Editing a minibinder against a Litoreibacter monooxygenase

The target was an antibiotic biosynthesis monooxygenase from Litoreibacter: MTINTGPQVAEIVTFTLKDGTDQSAFLATLRATQSWVDGMPGFLGRQVTRGADGRWTDNILWANAACAKAAQDSFGRQTFAPDMGEALNHETLEMRHETVFMAAP

The starting minibinder was this: QAAKYNINSPLFKKFASGEMDKIRAIFDKAKANGEEISKDEEIALPEERAEMADMSPSKQEFYLAARRAVLAEQ

Structure prediction before any mutation:
Amino acid sequence: MTINTGPQVAEIVTFTLKDGTDQSAFLATLRATQSWVDGMPGFLGRQVTRGADGRWTDNILWANAACAKAAQDSFGRQTFAPDMGEALNHETLEMRHETVFMAAP
Amino acid sequence: QAAKYNINSPLFKKFASGEMDKIRAIFDKAKANGEEISKDEEIALPEERAEMADMSPSKQEFYLAARRAVLAEQ
């Protein structure tokens, strides 16, 4: 049992890819992000989904807000960050952190 | 179609902060050596040209957006 100093936090990022982005190359970049996030304190789980309309959702569960913030502060220094930044359509890119009120396995 | 970057956005900087750090280091070295830093998007410094040589055009646009963000701090 992990004791934390506040409620769990969902980090929710939504976006589309730039036109012409190779999806398999994007998925390779996503796998690199997973290798990094596995080592981040407070990482609890992740789902990356794409809807029929081409909108992607990356939803990461963090043990608390401090862990989510530390991960956000670390992300830009990772070698995959410019690959992600280049692949995303920034006009559609949104990010929010939300308090988790209920989660089930 | 070329992506637009809002260089003032915290969200852009989430992805670009590492590149911006590298660019600041290149600029600091150049200034210490008496080299002039171009405010235009044209890349004058040899180290910047070396960094960009293997980038795709799309990746170069992201790098140049990060460069513009660093210049705006001046």

All structures and binding effects described here were predicted by computation, not measured in a laboratory.

Upon K14Y, the complex was predicted to form about as readily as with the starting design. In the binder's first helix, Lys14 had made a salt bridge to target Glu11 and rested against Phe75 and Met95. Tyrosine kept that packing and exchanged the bridge for contact with target Gln72, apparently an even trade. The starting design remained the running best.

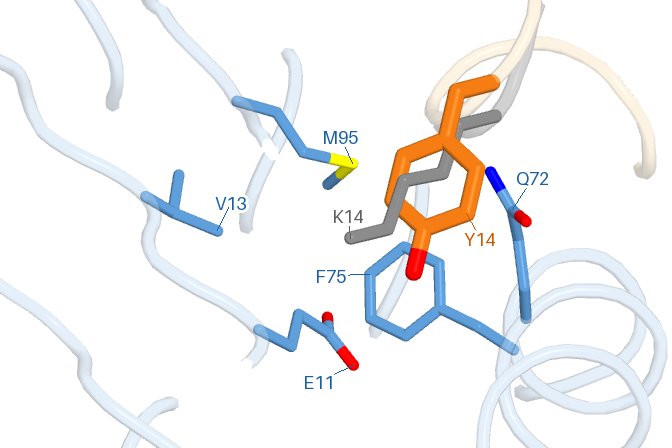
K14Y is shown with the old side chain gray, the new one orange, and target Glu11, Val13, Gln72, Phe75 and Met95 blue. Here and below, any dashes link polar atoms that lie close in one sampled model; the discussion ignores those that don't recur across predictions.

For Y5R+G18L+S58H, the expected effect on affinity was negligible. The binder lost its hydrogen bonds to target Lys18, Gly76 and Glu86, along with a salt bridge to Asp83. In return, Leu18 lay against target Arg77 and Thr79, while His58 reached target Lys18, Thr21 and the backbone of Asp19. Gains may have masked losses, and the edits were dropped.

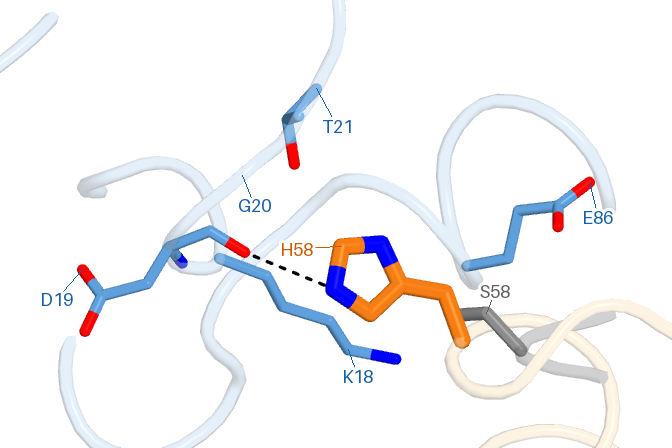
S58H is shown with target Lys18, Asp19, Thr21 and Glu86.

Next came E19D, and predicted binding was essentially unaffected by it. The binder's Glu19, in the first helix, had leaned on target Pro82. Aspartate, with the same charge but one carbon fewer, only grazed that ring, which suggested that the original contact was worth little. The running best stood.

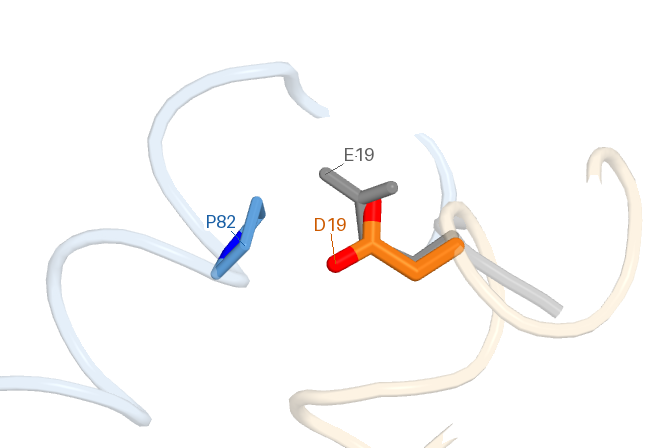
E19D is shown beside target Pro82.

Under E19I, modelled binding was preserved. The branched, nonpolar isoleucine sat against target Pro82 as glutamate had, while binder Lys59 lost its packing with target Asp83. Removing the charge here brought no evident net benefit, so glutamate stayed.

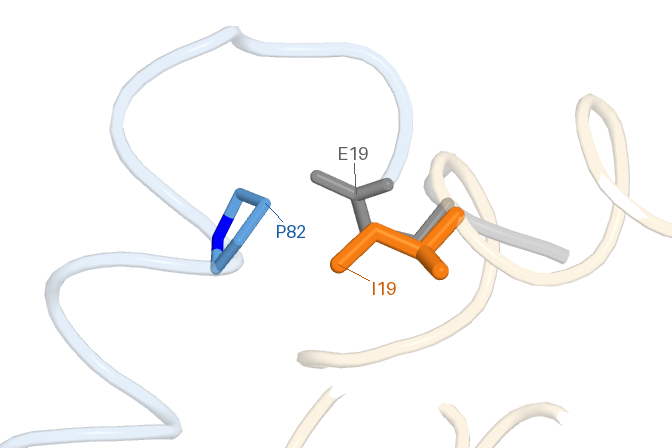
E19I is shown beside target Pro82.

When K59R was applied, the computed association strengthened. In the binder's third helix, Lys59 had touched target Pro82, Asp83 and Glu86, but formed a salt bridge only with Asp83. Arginine bridged to Glu86 as well, probably because its broad guanidinium group could span neighbouring carboxylates. Although binder Glu19 eased away from Pro82, this mutant became the running best.

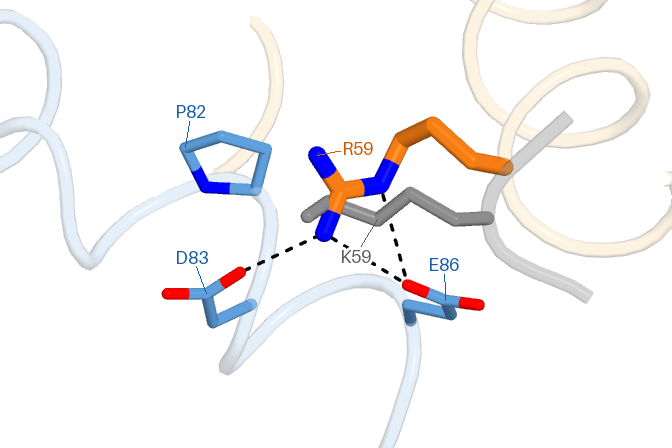
K59R is shown with target Pro82, Asp83 and Glu86.

With K14Y installed alongside Arg59, the design was predicted to be a superior binder. Tyrosine again gave up the salt bridge to target Glu11 and covered Gln72, Phe75 and Met95. This time, however, the lysine it replaced had not been packing against Met95, and binder Arg59 gained a backbone hydrogen bond to target Glu86. Those differences might explain why a previously neutral edit now helped. Tyr14 was carried forward.

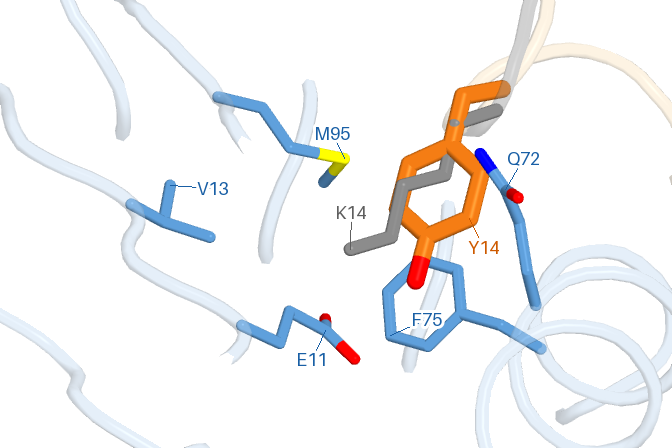
K14Y is shown with target Glu11, Gln72, Phe75 and Met95.

Upon Y5F+L11Y+R59K, the modelled complex formed far less readily. Phe5 lacked the hydroxyl needed to hydrogen-bond to target Lys18, and Lys59 held target Asp83 but let go of Pro82 and Glu86. Tyr11 kept leucine's contacts with target Leu93, Glu94 and Met95 and added a hydrogen bond to the Met95 backbone. The losses presumably outweighed that addition, and the mutant was set aside.

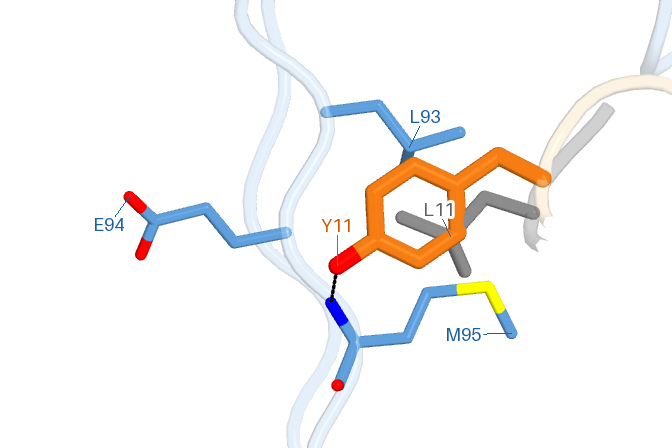
L11Y is shown with target Leu93, Glu94 and Met95.

The predicted effect of A44L on affinity was detrimental. Neither alanine nor leucine at this binder loop position made lasting contact with the target, so the interface offered no explanation. Alanine was retained.

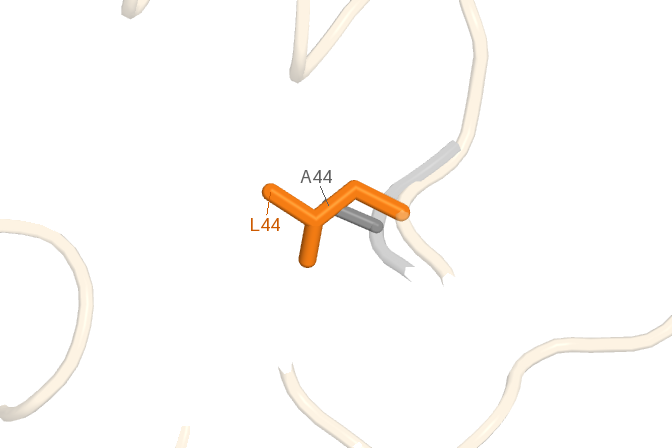
A44L is shown with no target residue near enough to draw.

The next mutant carried Y5S, and computed binding was greatly diminished by it. From a loop near the binder's amino terminus, Tyr5 had hydrogen-bonded to target Lys18 and lain against both Lys18 and His90. Serine also offered a hydroxyl, but was probably too short to deliver it, and made no stable contact. Binder Arg59 lost its backbone hydrogen bond too. Tyrosine stayed.

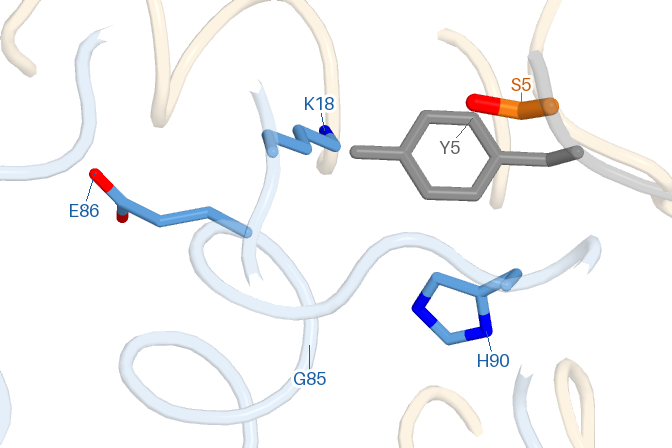
Y5S is shown with target Lys18, Gly85, Glu86 and His90.

Under Y14L+S56Y+R59Q, predicted binding was severely impaired. The edits removed the ring that had covered target Phe75 and Met95, enlarged a loop residue near target Glu86, and neutralised the charge facing Asp83 and Glu86. The mutant could not be placed reliably on the target, so its new contacts and each edit's share of the loss were unknown. It was discarded.

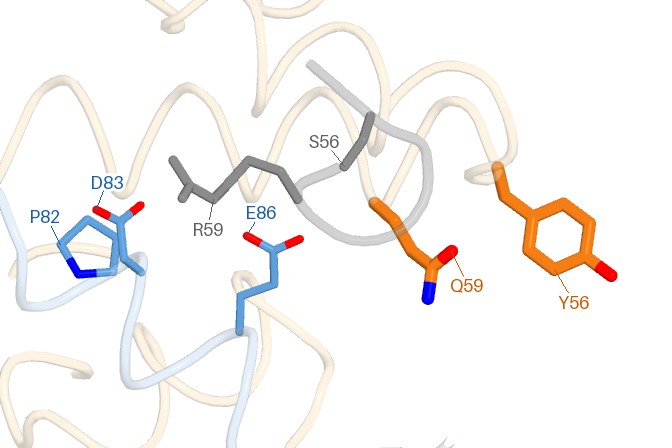
R59Q and S56Y are shown laid onto the earlier design's pose, near target Pro82, Asp83 and Glu86.

When S58E was applied, the hold on the target was predicted to weaken. Ser58, in the binder's third helix, had nestled against target Glu86 and hydrogen-bonded to it. Glutamate scarcely reached that residue, plausibly because a hydrogen-bond donor had become a repelling negative charge. Serine was kept.

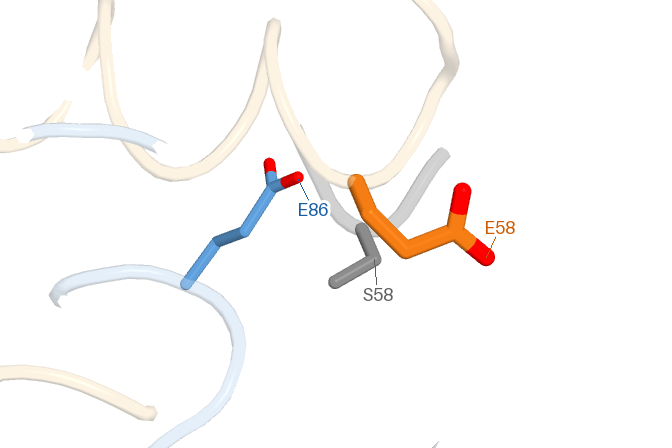
S58E is shown beside target Glu86.

With F15Q installed, the design was expected to be a far inferior binder. From the binder's first helix, Phe15 had settled among target Phe75, Met84, Gly85, Leu88 and Leu93. Polar glutamine was probably a poor match for so greasy a patch, and this edit alone left no trustworthy bound arrangement. Phenylalanine remained.

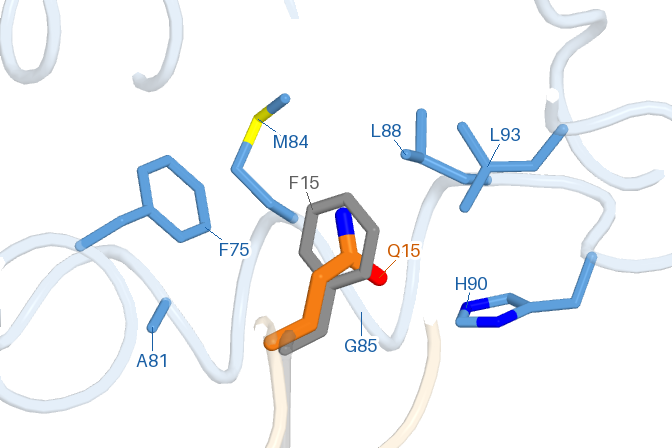
F15Q is shown with target Phe75, Met84, Gly85, Leu88 and Leu93.

Upon Y5F+Y14K+F62Y, the complex was computed to form much less readily. Phe5 lost hold of target Lys18, and Lys14 touched only target Gln72, leaving Phe75 and Met95. In the third helix, Tyr62 added target Glu86 to the existing contacts with Pro82 and Gly85. The binder also shifted on the target, making the loss hard to assign, and the running best was unchanged.

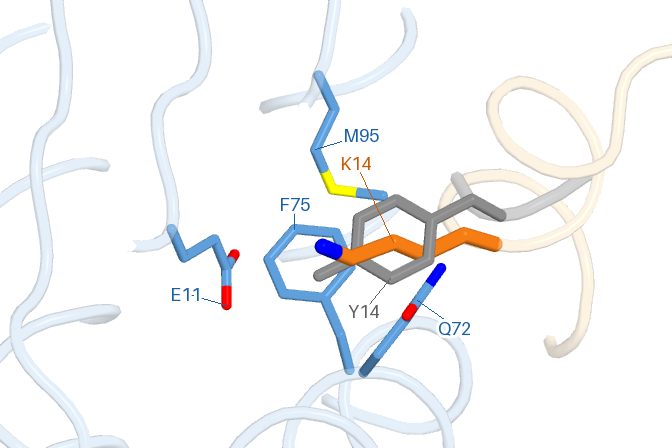
Y14K is shown with target Glu11, Gln72, Phe75 and Met95.

For S17G+A44L+A72E, the expected effect on affinity was harmful. Binder position 17 only brushed target Gly76 before and after, while positions 44 and 72 stayed out of steady contact. Binder Arg59 did lose its backbone hydrogen bond to target Glu86. Since A44L had hurt on its own, it may have contributed here. None of these edits was kept.

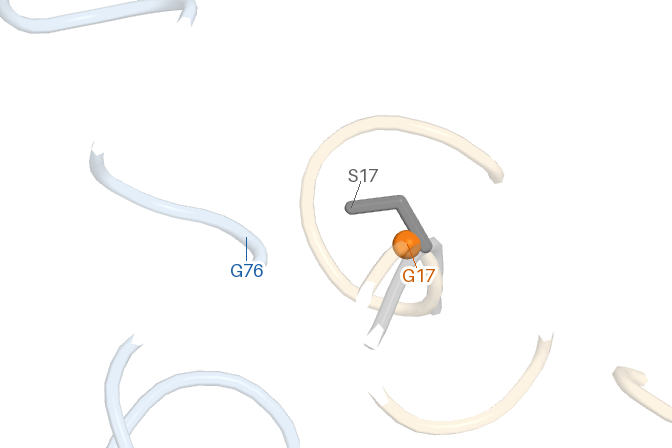
S17G is shown beside target Gly76.

Then Y5F was examined alone, and predicted binding was sharply diminished by it. The ring still lay against target His90, but both the hydrogen bond and the packing with Lys18 disappeared, as did the backbone bond of binder Arg59. New contacts from binder Ser58 to target Lys18 and from binder Phe62 to target Glu86 did not compensate. This isolated the value of the tyrosine hydroxyl, whose absence may also have hurt the earlier mutants containing Y5F. Tyr5 stayed.

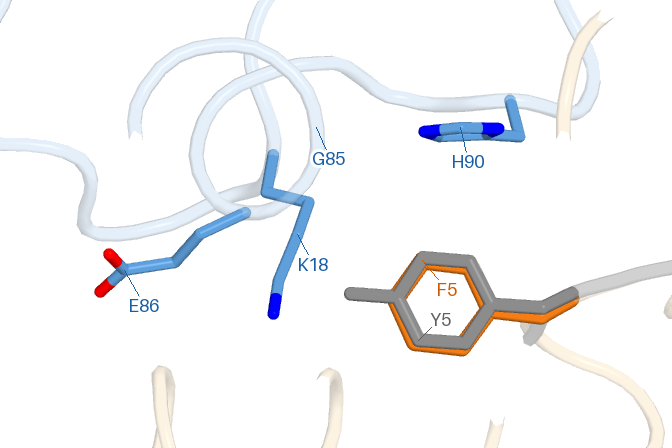
Y5F is shown with target Lys18, Gly85, Glu86 and His90.

Under L11A+S17A+E19L, modelled binding was improved. All these edits lay in the first helix. Ala11 gave up target Leu93, Glu94 and Met95 for His90, Ala17 settled against target Gly76 and Arg77, and Leu19 restored packing with target Pro82. Nearby, binder Phe12 met target His90 and binder Asp21 formed a salt bridge with target Arg77, although some contacts with Lys18 and Glu86 loosened. The helix may have seated better overall, but no single edit could take the credit. Together they became part of the running best.

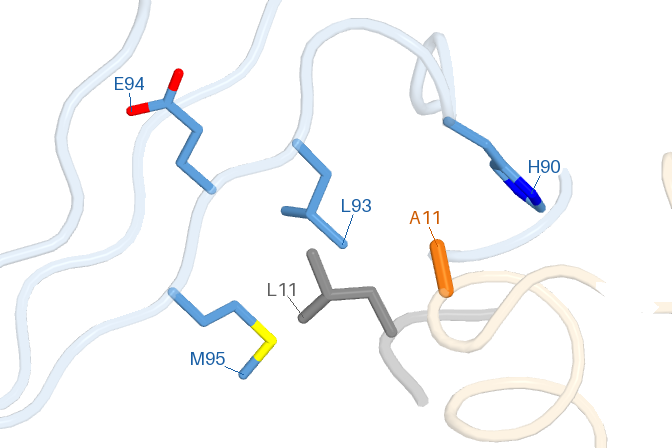
L11A is shown with target His90, Leu93, Glu94 and Met95.

When F15A+R59D+F62I was applied, the computed association weakened drastically. Ala15 removed the ring from the target's hydrophobic patch, Asp59 put a negative charge where arginine had paired with target Asp83 and Glu86, and Ile62 replaced the ring over target Pro82 and Gly85. Each was a plausible liability, but there was no dependable bound structure to inspect. The edits were dropped.

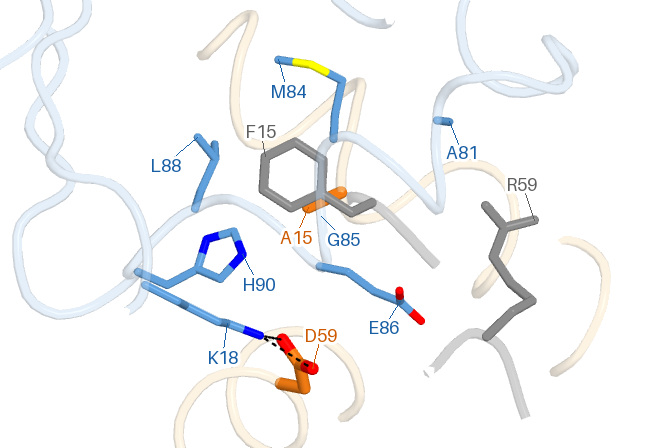
F15A and R59D are shown with target residues including Met84, Gly85, Glu86 and Leu88.

With A11L+Y14K+K39P installed, the design was predicted to be an inferior binder. Leu11 returned to target Leu93, Glu94 and Met95, while both it and binder Phe12 left His90. Lys14 regained the salt bridge to target Glu11 but lost Met95, and binder loop position 39 remained off the interface. Undoing earlier edits probably cost something, though an effect of the proline could not be excluded. The running best stood.

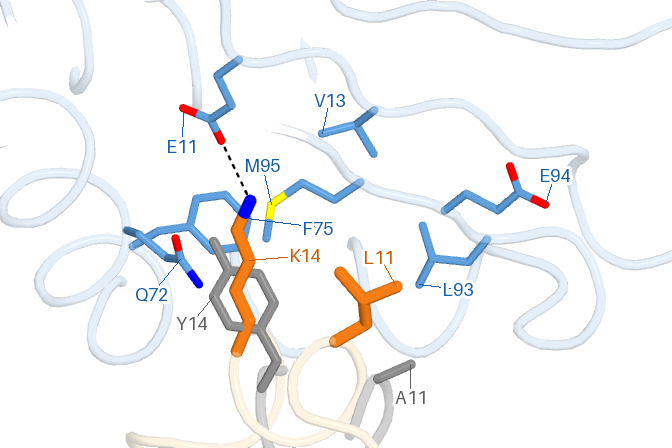
Y14K and A11L are shown with target Glu11, Gln72, Phe75, Leu93, Glu94 and Met95.

The overall best design thus carried L11A+K14Y+S17A+E19L+K59R. It was predicted to bind far better than the start, with a confidently modelled interface, and had this sequence: QAAKYNINSPAFKYFAAGLMDKIRAIFDKAKANGEEISKDEEIALPEERAEMADMSPSRQEFYLAARRAVLAEQ

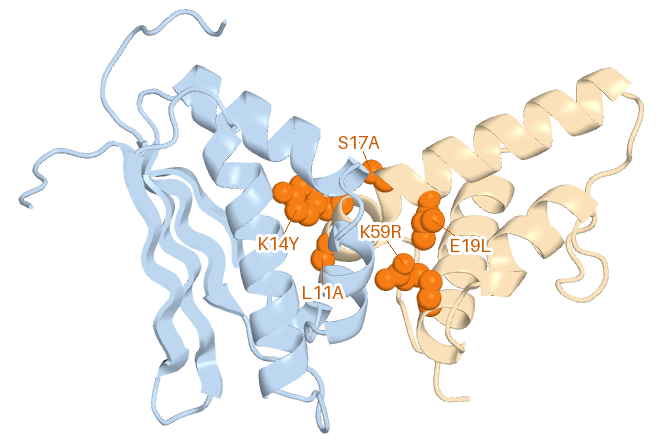
The whole final complex is shown with the target pale blue, the binder pale orange, and side chains that differ from the start as orange spheres.

So what did this target want from a binder? The predictions favored aromatic side chains on the first helix: Phe15 in the hydrophobic patch around target Phe75, Met84, Leu88 and Leu93, and, once Arg59 was present, Tyr14 across target Gln72, Phe75 and Met95. In the preceding loop they favored Tyr5, with both the reach and the hydroxyl to engage target Lys18. The target's acidic Asp83 and Glu86 were best served by binder Arg59, with Ser58 as a small hydrogen-bonding neighbour. Binder Ala11, Ala17 and Leu19 were favored as a set, while Phe62 covered target Pro82 and Gly85 but was never tested alone.

The predictions argued against making binder position 15 polar, shortening Tyr5 or removing its hydroxyl, and placing an acid opposite target Glu86. They also disfavored leucine at binder position 44, a reminder that a residue could matter without any steady contact with the target.